# Changing a minibinder against a prenyltransferase toroid protein

The target is a prenyltransferase alpha-alpha toroid domain-containing protein from Thermodesulfobacterium.

Target sequence: MEVETLNKSIEFVLMREKKEGGFGATPLLPATIEDTYYAVKILYLCNYSPNIELLKYFLFRQHILKLSIKPLTKYFKLLNYLNLLNTLPSYVVTKCKNNLKAFILEDLTNIELLCCISEIFELLGVKDIILEIKKQALSQIFSFNLKTLKSFYFLYKIVKKDFPVKFLNDILDSQNPDGGFGFFKGTTSYMENTYYACYILYYLNFKPRNLIKLKEFILSCYNADGGFGRNSQGISFLESTYHALWIFKNFNLLK

Starting binder: GQEEKDKKTLEDIKEVQKYAKHKGPDDLDEEKKQTVKAILEKKREENEGKFDKLIDEILRFVFQL

Computed backbone of the complex, before any changes:
């Protein structure tokens, strides 16, 4: 089962590779940085090497200073994953740093954007700013901004070991009877929210309460094209496929 | 033939529509919205307005107009 599932997921990803490099959301749609990031992550989880030269051709055509924070973050993460961060011109790195610092000075409340900025500064080795970002993220616990597993996931990625223990039982209690997780306790299961919960639990050295049901939920999202959807009725997405395979690999569910 | 080409074009546009609907406009970032627009505008140009109403419907949904 594992080999066949991984082979079909590789085929799913490769159908989305573009002639000019990178990966798109569908066989038709053009490549994006986000889709390329998830495609490459899937391939490495499957022990499949992407075409590195074609991937470099895609990456080096990007207009880095025009990217918004979310695609910029995935661009930096992808370069780091490929050991290409040192290829960035110093003036580009300096301008990115300065632009991102301006967002921090404005007391940014969006926890996802804070996480993105934190990840970029971690990759660039700017540790003093990371402490300020952690402070801003933790302050949101007291302002009722953090309600969902998605927000807990981004909080965890910023603060790591300082993640509040009081949220742990809320995360564990959010597992639905179908084995998946929703936006919060009592809401419909989605692959992304299942991934957010599993990610936090994994790095805190916990497990979801019901691994058998977790596996059943994830498999219910599997489609004939080798990809995974957000739920049992959804079409396949690169992101959802990465989420599914990440959970399978880290909790050893593909036996 | 032209009938087969039109069928394939419609299938391509429907693929984009299905992707956009399942993703949802709130979960499509600006980069993704521009890729949807780019491919649909290319289909519009290539087909001399034949699919304009369907393309406009998809773009209104994606950009929440």
């Amino acid at each position: 089962m594992e080999v066949e599932t991984l082979n079909k997921s590789i085929e799913f990803v490769l159908m989305r590779e573009k002639k000019e490099g990178g990966f798109g959301a569908t066989p038709l749609l053009p490549a994006t940085i986000e889709d390329t990031y998830y495609a490459v992550k899937i391939l490495y989880l499957c022990n499949y090497s992407p075409n590195i030269e074609l991937l470099k051709y895609f990456l080096f055509r990007q207009h880095i200073l025009k990217l918004s924070i979310k695609p910029l973050t995935k661009y930096f993460k992808l370069l780091n994953y490929l050991n290409l961060l040192n290829t960035l011109p110093s003036y580009v790195v300096t301008k990115c740093k300065n632009n991102l610092k301006a967002f921090i000075l404005e007391d940014l409340t969006n926890i996802e954007l804070l996480c993105c900025i934190s990840e970029i500064f971690e990759l660039l080795g700017v540790k003093d700013i990371i402490l300020e970002i952690k402070k801003q993220a933790l302050s949101q616990i007291f302002s009722f901004n953090l309600k969902t597993l998605k927000s807990f996931y981004f909080l965890y990625k910023i603060v790591k070991k300082d993640f509040p223990v009081k949220f742990l039982n809320d995360i564990l209690d959010s597992q639905n009877p179908d084995g998946g997780f929703g936006f919060f306790k009592g809401t419909t299961s989605y692959m992304e929210n299942t991934y957010y919960a599993c990610y936090i639990l994994y790095y805190l050295n916990f497990k979801p309460r019901n691994l058998i049901k977790l596996k059943e939920f994830i498999l219910s999202c599997y489609n004939a094209d080798g990809g995974f959807g957000r739920n049992s009725q959804g079409i396949s997405f690169l992101e959802s496929t990465y989420h599914a395979l990440w959970i399978f690999k880290n909790f050893n569910l593909l036996k | 033939g032209q009938e087969e080409k039109d069928k394939k074009t419609l299938e391509d546009i429907k693929e984009v529509q299905k992707y956009a609907k399942h993703k949802g406009p709130d979960d499509l970032d600006e980069e993704k919205k521009q890729t949807v627009k780019a491919i649909l505008e290319k289909k519009r140009e290539e087909n001399e307005g034949k699919f304009d109403k369907l393309i406009d419907e998809i773009l209104r949904f994606v950009f929440q107009l």

All structures and binding outcomes here are computed predictions, untested by experiment.

## Step 1: E31R and I39R

How do E31R and I39R affect complex formation? It is predicted to be strongly disfavoured, so the starting design remains the incumbent. In the binder's second helix, E31 hydrogen-bonds to the backbone of target I33, while I39 rests on target L28 and L29. The variant cannot be placed reliably. Reversing a charge or putting one against leucines could each be responsible.

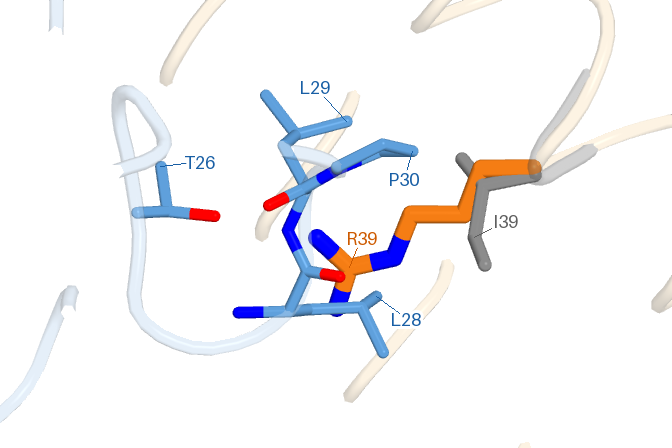
I39R overlaid on the incumbent's pose near target L28 and L29, with the old side chain gray, the new one orange and target residues blue. Dashes in these pictures mark polar contacts in a single prediction; a bond that most other predictions lack is treated as absent in the text.

## Step 2: D29N and V36K

Do D29N and V36K sacrifice binding strength? Yes, the predicted loss is large. Binder loop residue D29 sits near the similarly charged target E34, and binder V36 touches target L29. The new pose is uncertain, but lysine against leucine plausibly costs more than neutralising the loop could repay.

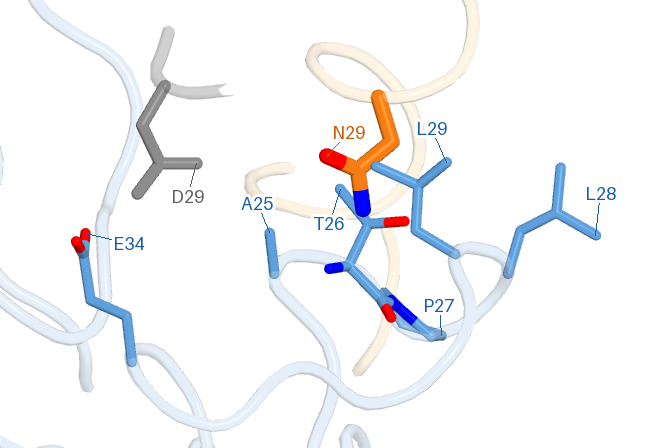
D29N overlaid on the incumbent's pose, with target residues including L29 and E34.

## Step 3: K32Q

Should the K32Q variant bind worse than the incumbent? Yes, it is expected to bind far worse. K32, in the binder's second helix, forms a salt bridge with target D35. Glutamine is polar but uncharged, and no dependable pose emerges, suggesting that the charge matters.

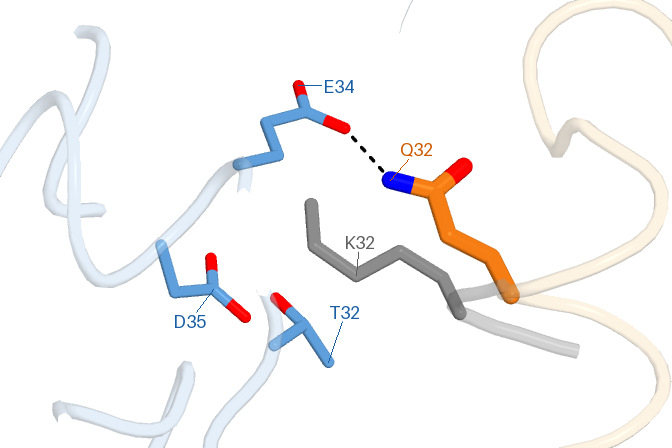
K32Q with target T32, E34 and D35.

## Step 4: K32M

Does K32M make the binder stick better? No, predicted binding is worse. Methionine keeps much of lysine's length but cannot form the salt bridge to target D35, and the binder's placement is again unclear. The setback is smaller than with glutamine, yet a long flexible chain seems insufficient.

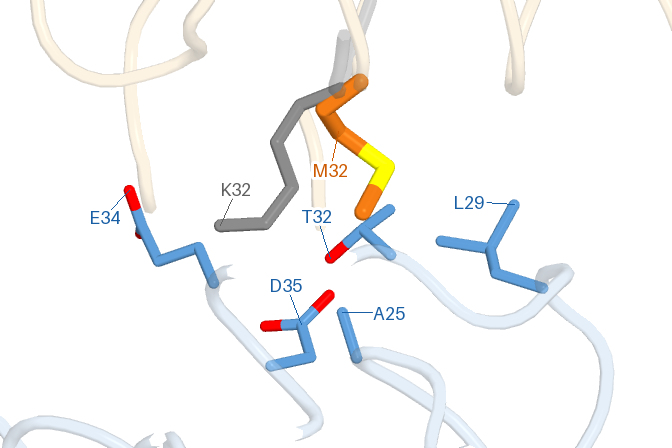
K32M overlaid on the incumbent's pose near target T32, E34 and D35.

## Step 5: E15Y and E31M

What do E15Y and E31M do to complex formation? They are predicted to disfavour it heavily. E15, in the binder's first helix, hydrogen-bonds to target T26 and the backbone of target L28, while binder E31 bonds to the backbone of target I33. Losing either carboxylate might matter, though there is no trustworthy new pose to inspect.

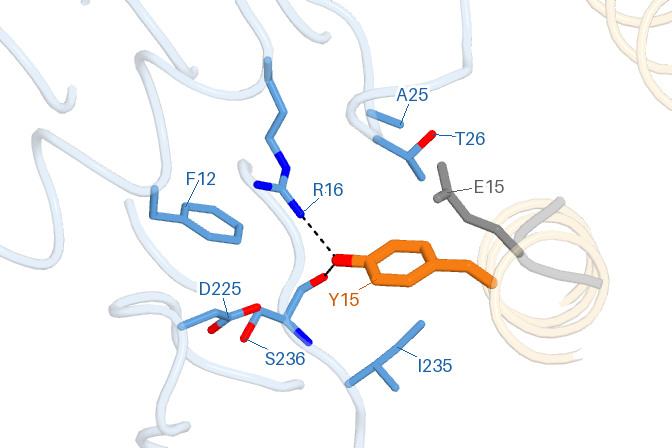
E15Y with target residues including R16, T26 and I235.

## Step 6: E15A and I58L

Is binding strength sacrificed with E15A and I58L? Yes, computed strength falls sharply, and the pose is unresolved. Alanine cannot make binder E15's hydrogen bonds. That is the likelier cause, since I58 in the binder's third helix has no consistent target contact, but an effect on the fold remains possible.

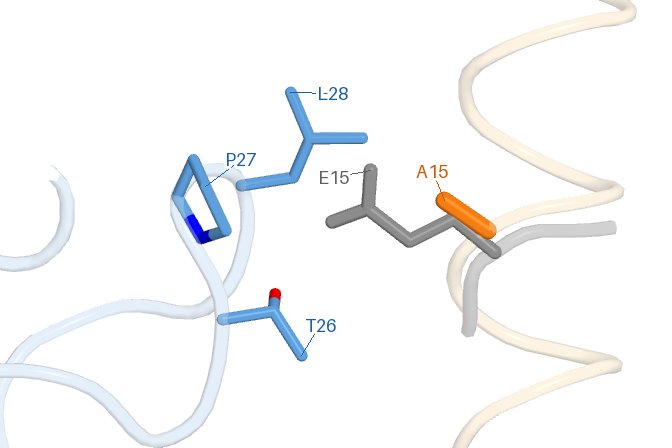
E15A with target T26, P27 and L28.

## Step 7: T35A

Would T35A leave the binder weaker than the incumbent? No, it is predicted to bind far better, and it becomes the incumbent. Both threonine and alanine at this second-helix position lie against target P30. A small nonpolar group may let the helix settle more comfortably on the proline ring. Binder E31 gains packing against target I33 and binder K32 against target A25, although binder E15 loses its hydrogen bond to target T26.

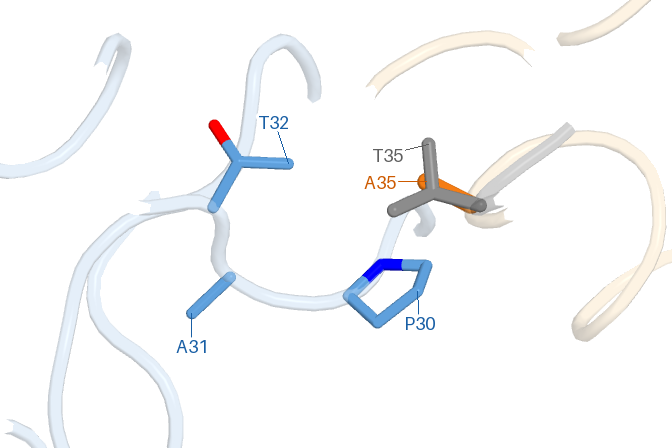
T35A with target P30, A31 and T32.

## Step 8: D12R

Does D12R improve the binder's grip? No, modelled binding weakens. D12, in the binder's first helix, touches target L28, and arginine also reaches target P27. However, binder E31 loses its hold on target I33, so the local gain may come at a cost elsewhere.

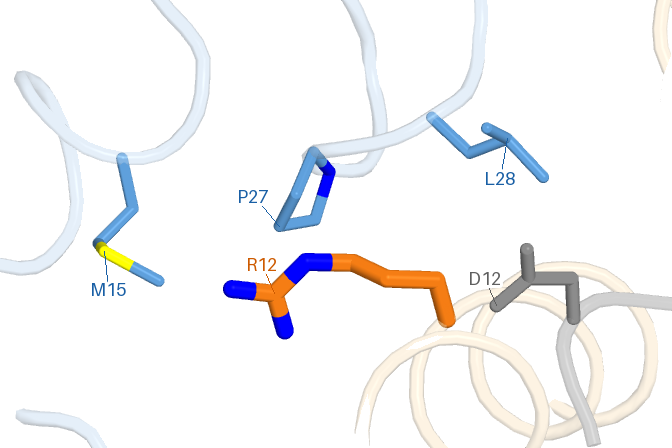
D12R with target M15, P27 and L28.

## Step 9: A35D

How does complex formation respond to A35D? It is predicted to be much less favourable. Aspartate still meets target P30, but a charge probably suits that nonpolar ring poorly. Binder E31 also loses its packing against target T32 and its bond to the backbone of target I33.

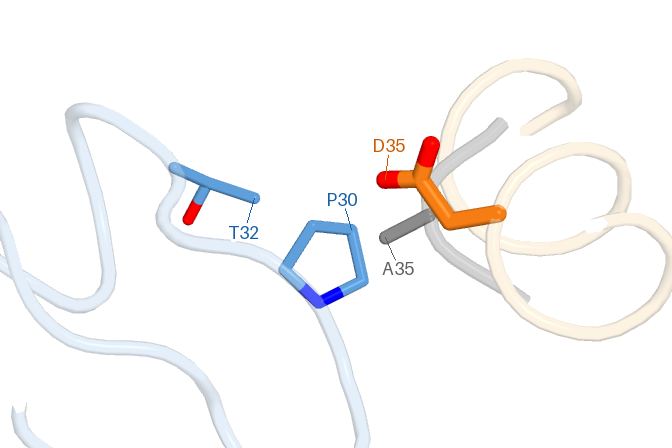
A35D with target P30 and T32.

## Step 10: H22Y and V36F

Do H22Y and V36F cost binding strength? Yes, a great deal in the prediction. In the binder's first helix, H22 touches target I235, and tyrosine adds target G234 and F237. Binder F36 meets target L29, as valine does. Binder E31 and K32 both lose packing, hinting that extra bulk displaces the second helix, but neither change is tested alone.

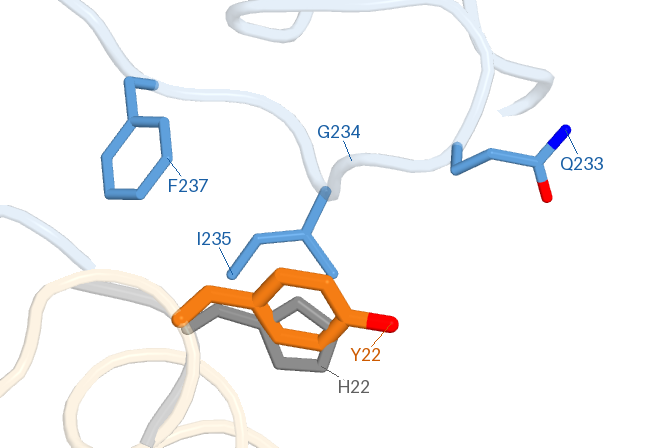
H22Y with target G234, I235 and F237.

## Step 11: K32R and V36I

Should a variant with K32R and V36I bind worse than the incumbent? No, predicted binding is about the same, and the incumbent stays. Binder K32 now bridges to target E34 and D35, whereas arginine bridges to target D35 and E239. Binder I36 keeps valine's contact with target L29. Preserving the positive charge and the branched hydrophobic group appears to be tolerated.

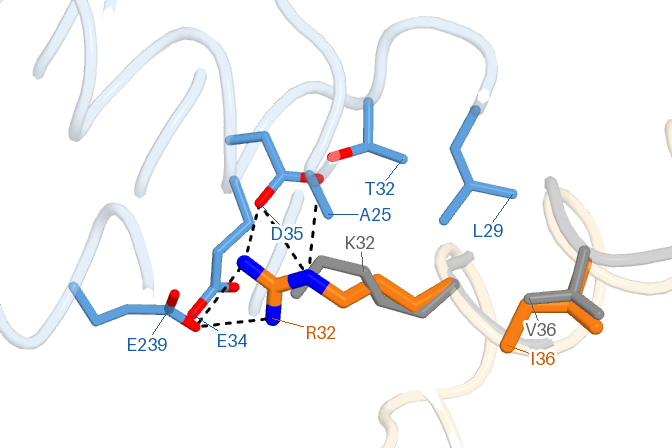
K32R and V36I with target L29, E34, D35 and E239.

## Step 12: A35F

Does A35F help the binder stick? No, it is expected to bind worse. Phenylalanine keeps alanine's contact with target P30 and adds target T32, but binder E31 loses both that threonine and its bond to the backbone of target I33. The ring may crowd its neighbour, though it does less harm than aspartate.

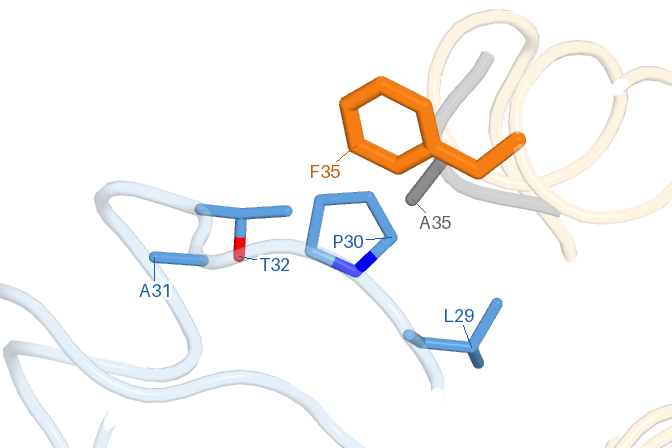
A35F with target L29, P30 and T32.

## Step 13: D12W

What is the effect of D12W on complex formation? Formation is predicted to be strongly disfavoured. Tryptophan touches target L28 as aspartate does, and the binder's first helix gains other contacts. Yet binder E31 disengages from target T32 and I33. As with arginine, a larger residue here may shift the whole binder.

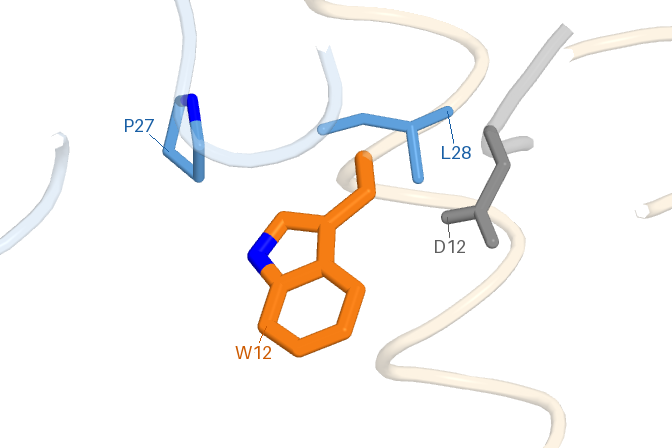
D12W with target P27 and L28.

## Step 14: D29S and E57K

Do D29S and E57K give up binding strength? No, predicted strength improves, and both join T35A in the incumbent. In the binder's loop, serine replaces a like-charge encounter with target E34 by a hydrogen bond. This is a plausible explanation, since position 57 in the third helix has no lasting target contact before or after. Still, the two changes arrive together, so neither can take sole credit.

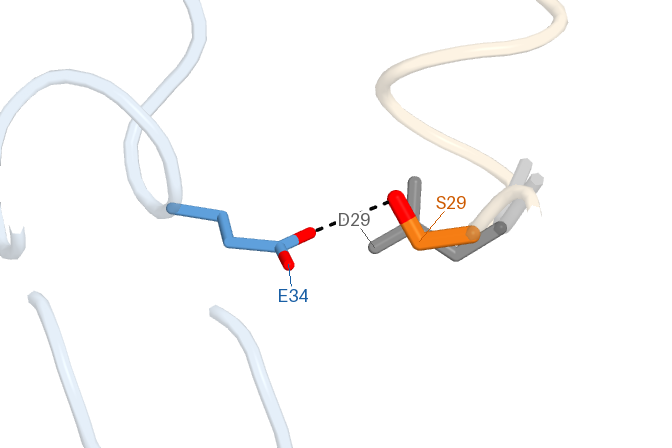
D29S with target E34.

## Step 15: K23N

Is the K23N variant likely to bind worse than the incumbent? Yes, far worse by prediction. K23, in the binder's first helix, lies against target F237 and forms a salt bridge with target E239. Asparagine keeps the aromatic contact but loses the bridge, which points to the importance of lysine's charge and reach.

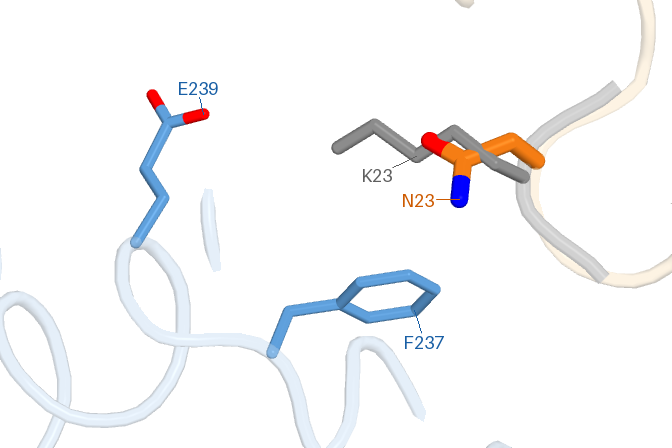
K23N with target F237 and E239.

## Step 16: I39W

Does I39W make the binder hold on more tightly? Yes, predicted binding improves, and the change is kept. Binder I39 covers target L28 and L29. Tryptophan retains both, extends to target P30 and hydrogen-bonds to the backbone of target L28. Its broad ring and NH donor seem well matched to a hydrophobic loop with an available backbone carbonyl.

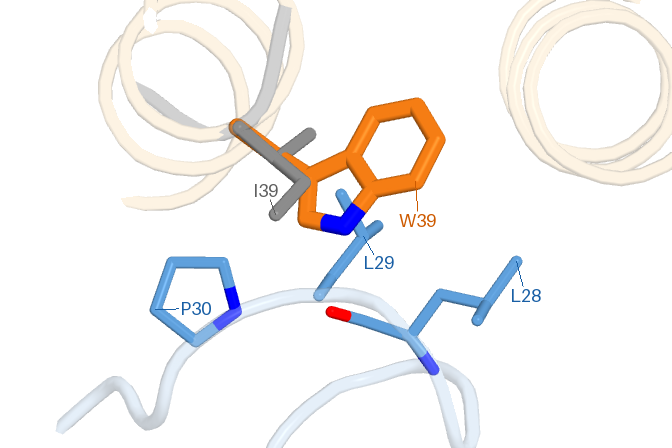
I39W with target L28, L29 and P30.

## What this target wants from a binder

The best design overall carries D29S, T35A, I39W and E57K. It has a confidently modelled interface and is predicted to bind far better than the start.

Final binder: GQEEKDKKTLEDIKEVQKYAKHKGPDDLSEEKKQAVKAWLEKKREENEGKFDKLIDKILRFVFQL

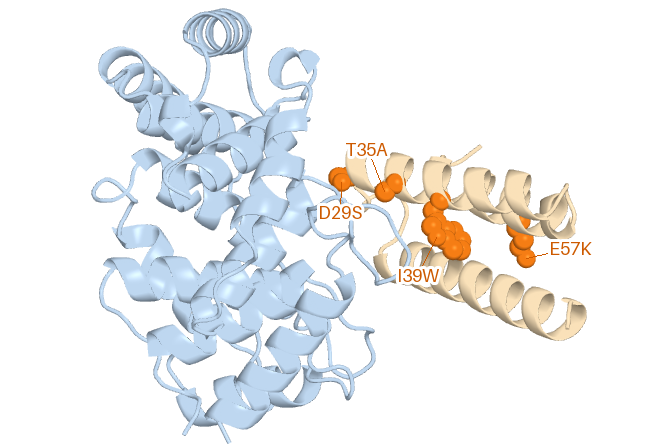
The final complex, with the target pale blue, the binder pale orange and the side chains changed by D29S, T35A, I39W and E57K as orange spheres.

The predictions favour nonpolar cover for the target's L28, L29 and P30 loop, sized to each position. On the binder, that means tryptophan at 39, alanine at 35 and a modest branched residue at 36. Binder V16 and Y19 also cover this loop, though neither is varied.

Around the target's acidic residues, they favour long, positive side chains: binder K23 pairs with target E239, and binder K32 with target D35 and E239. A small neutral hydrogen-bonding residue at binder position 29 appears to suit target E34, with the caveat that serine is only tested alongside E57K. Binder E31 looks worth preserving, because its hold on target T32 and I33 slips in several variants predicted to bind worse.

The predictions argue against neutralising binder positions 23 and 32, placing polarity or bulk at 35, and enlarging 12. Paired changes also cast doubt on replacing binder E15 or putting charges at 36 and 39. Extra contact at one position seems to help only when the rest of the interface stays seated.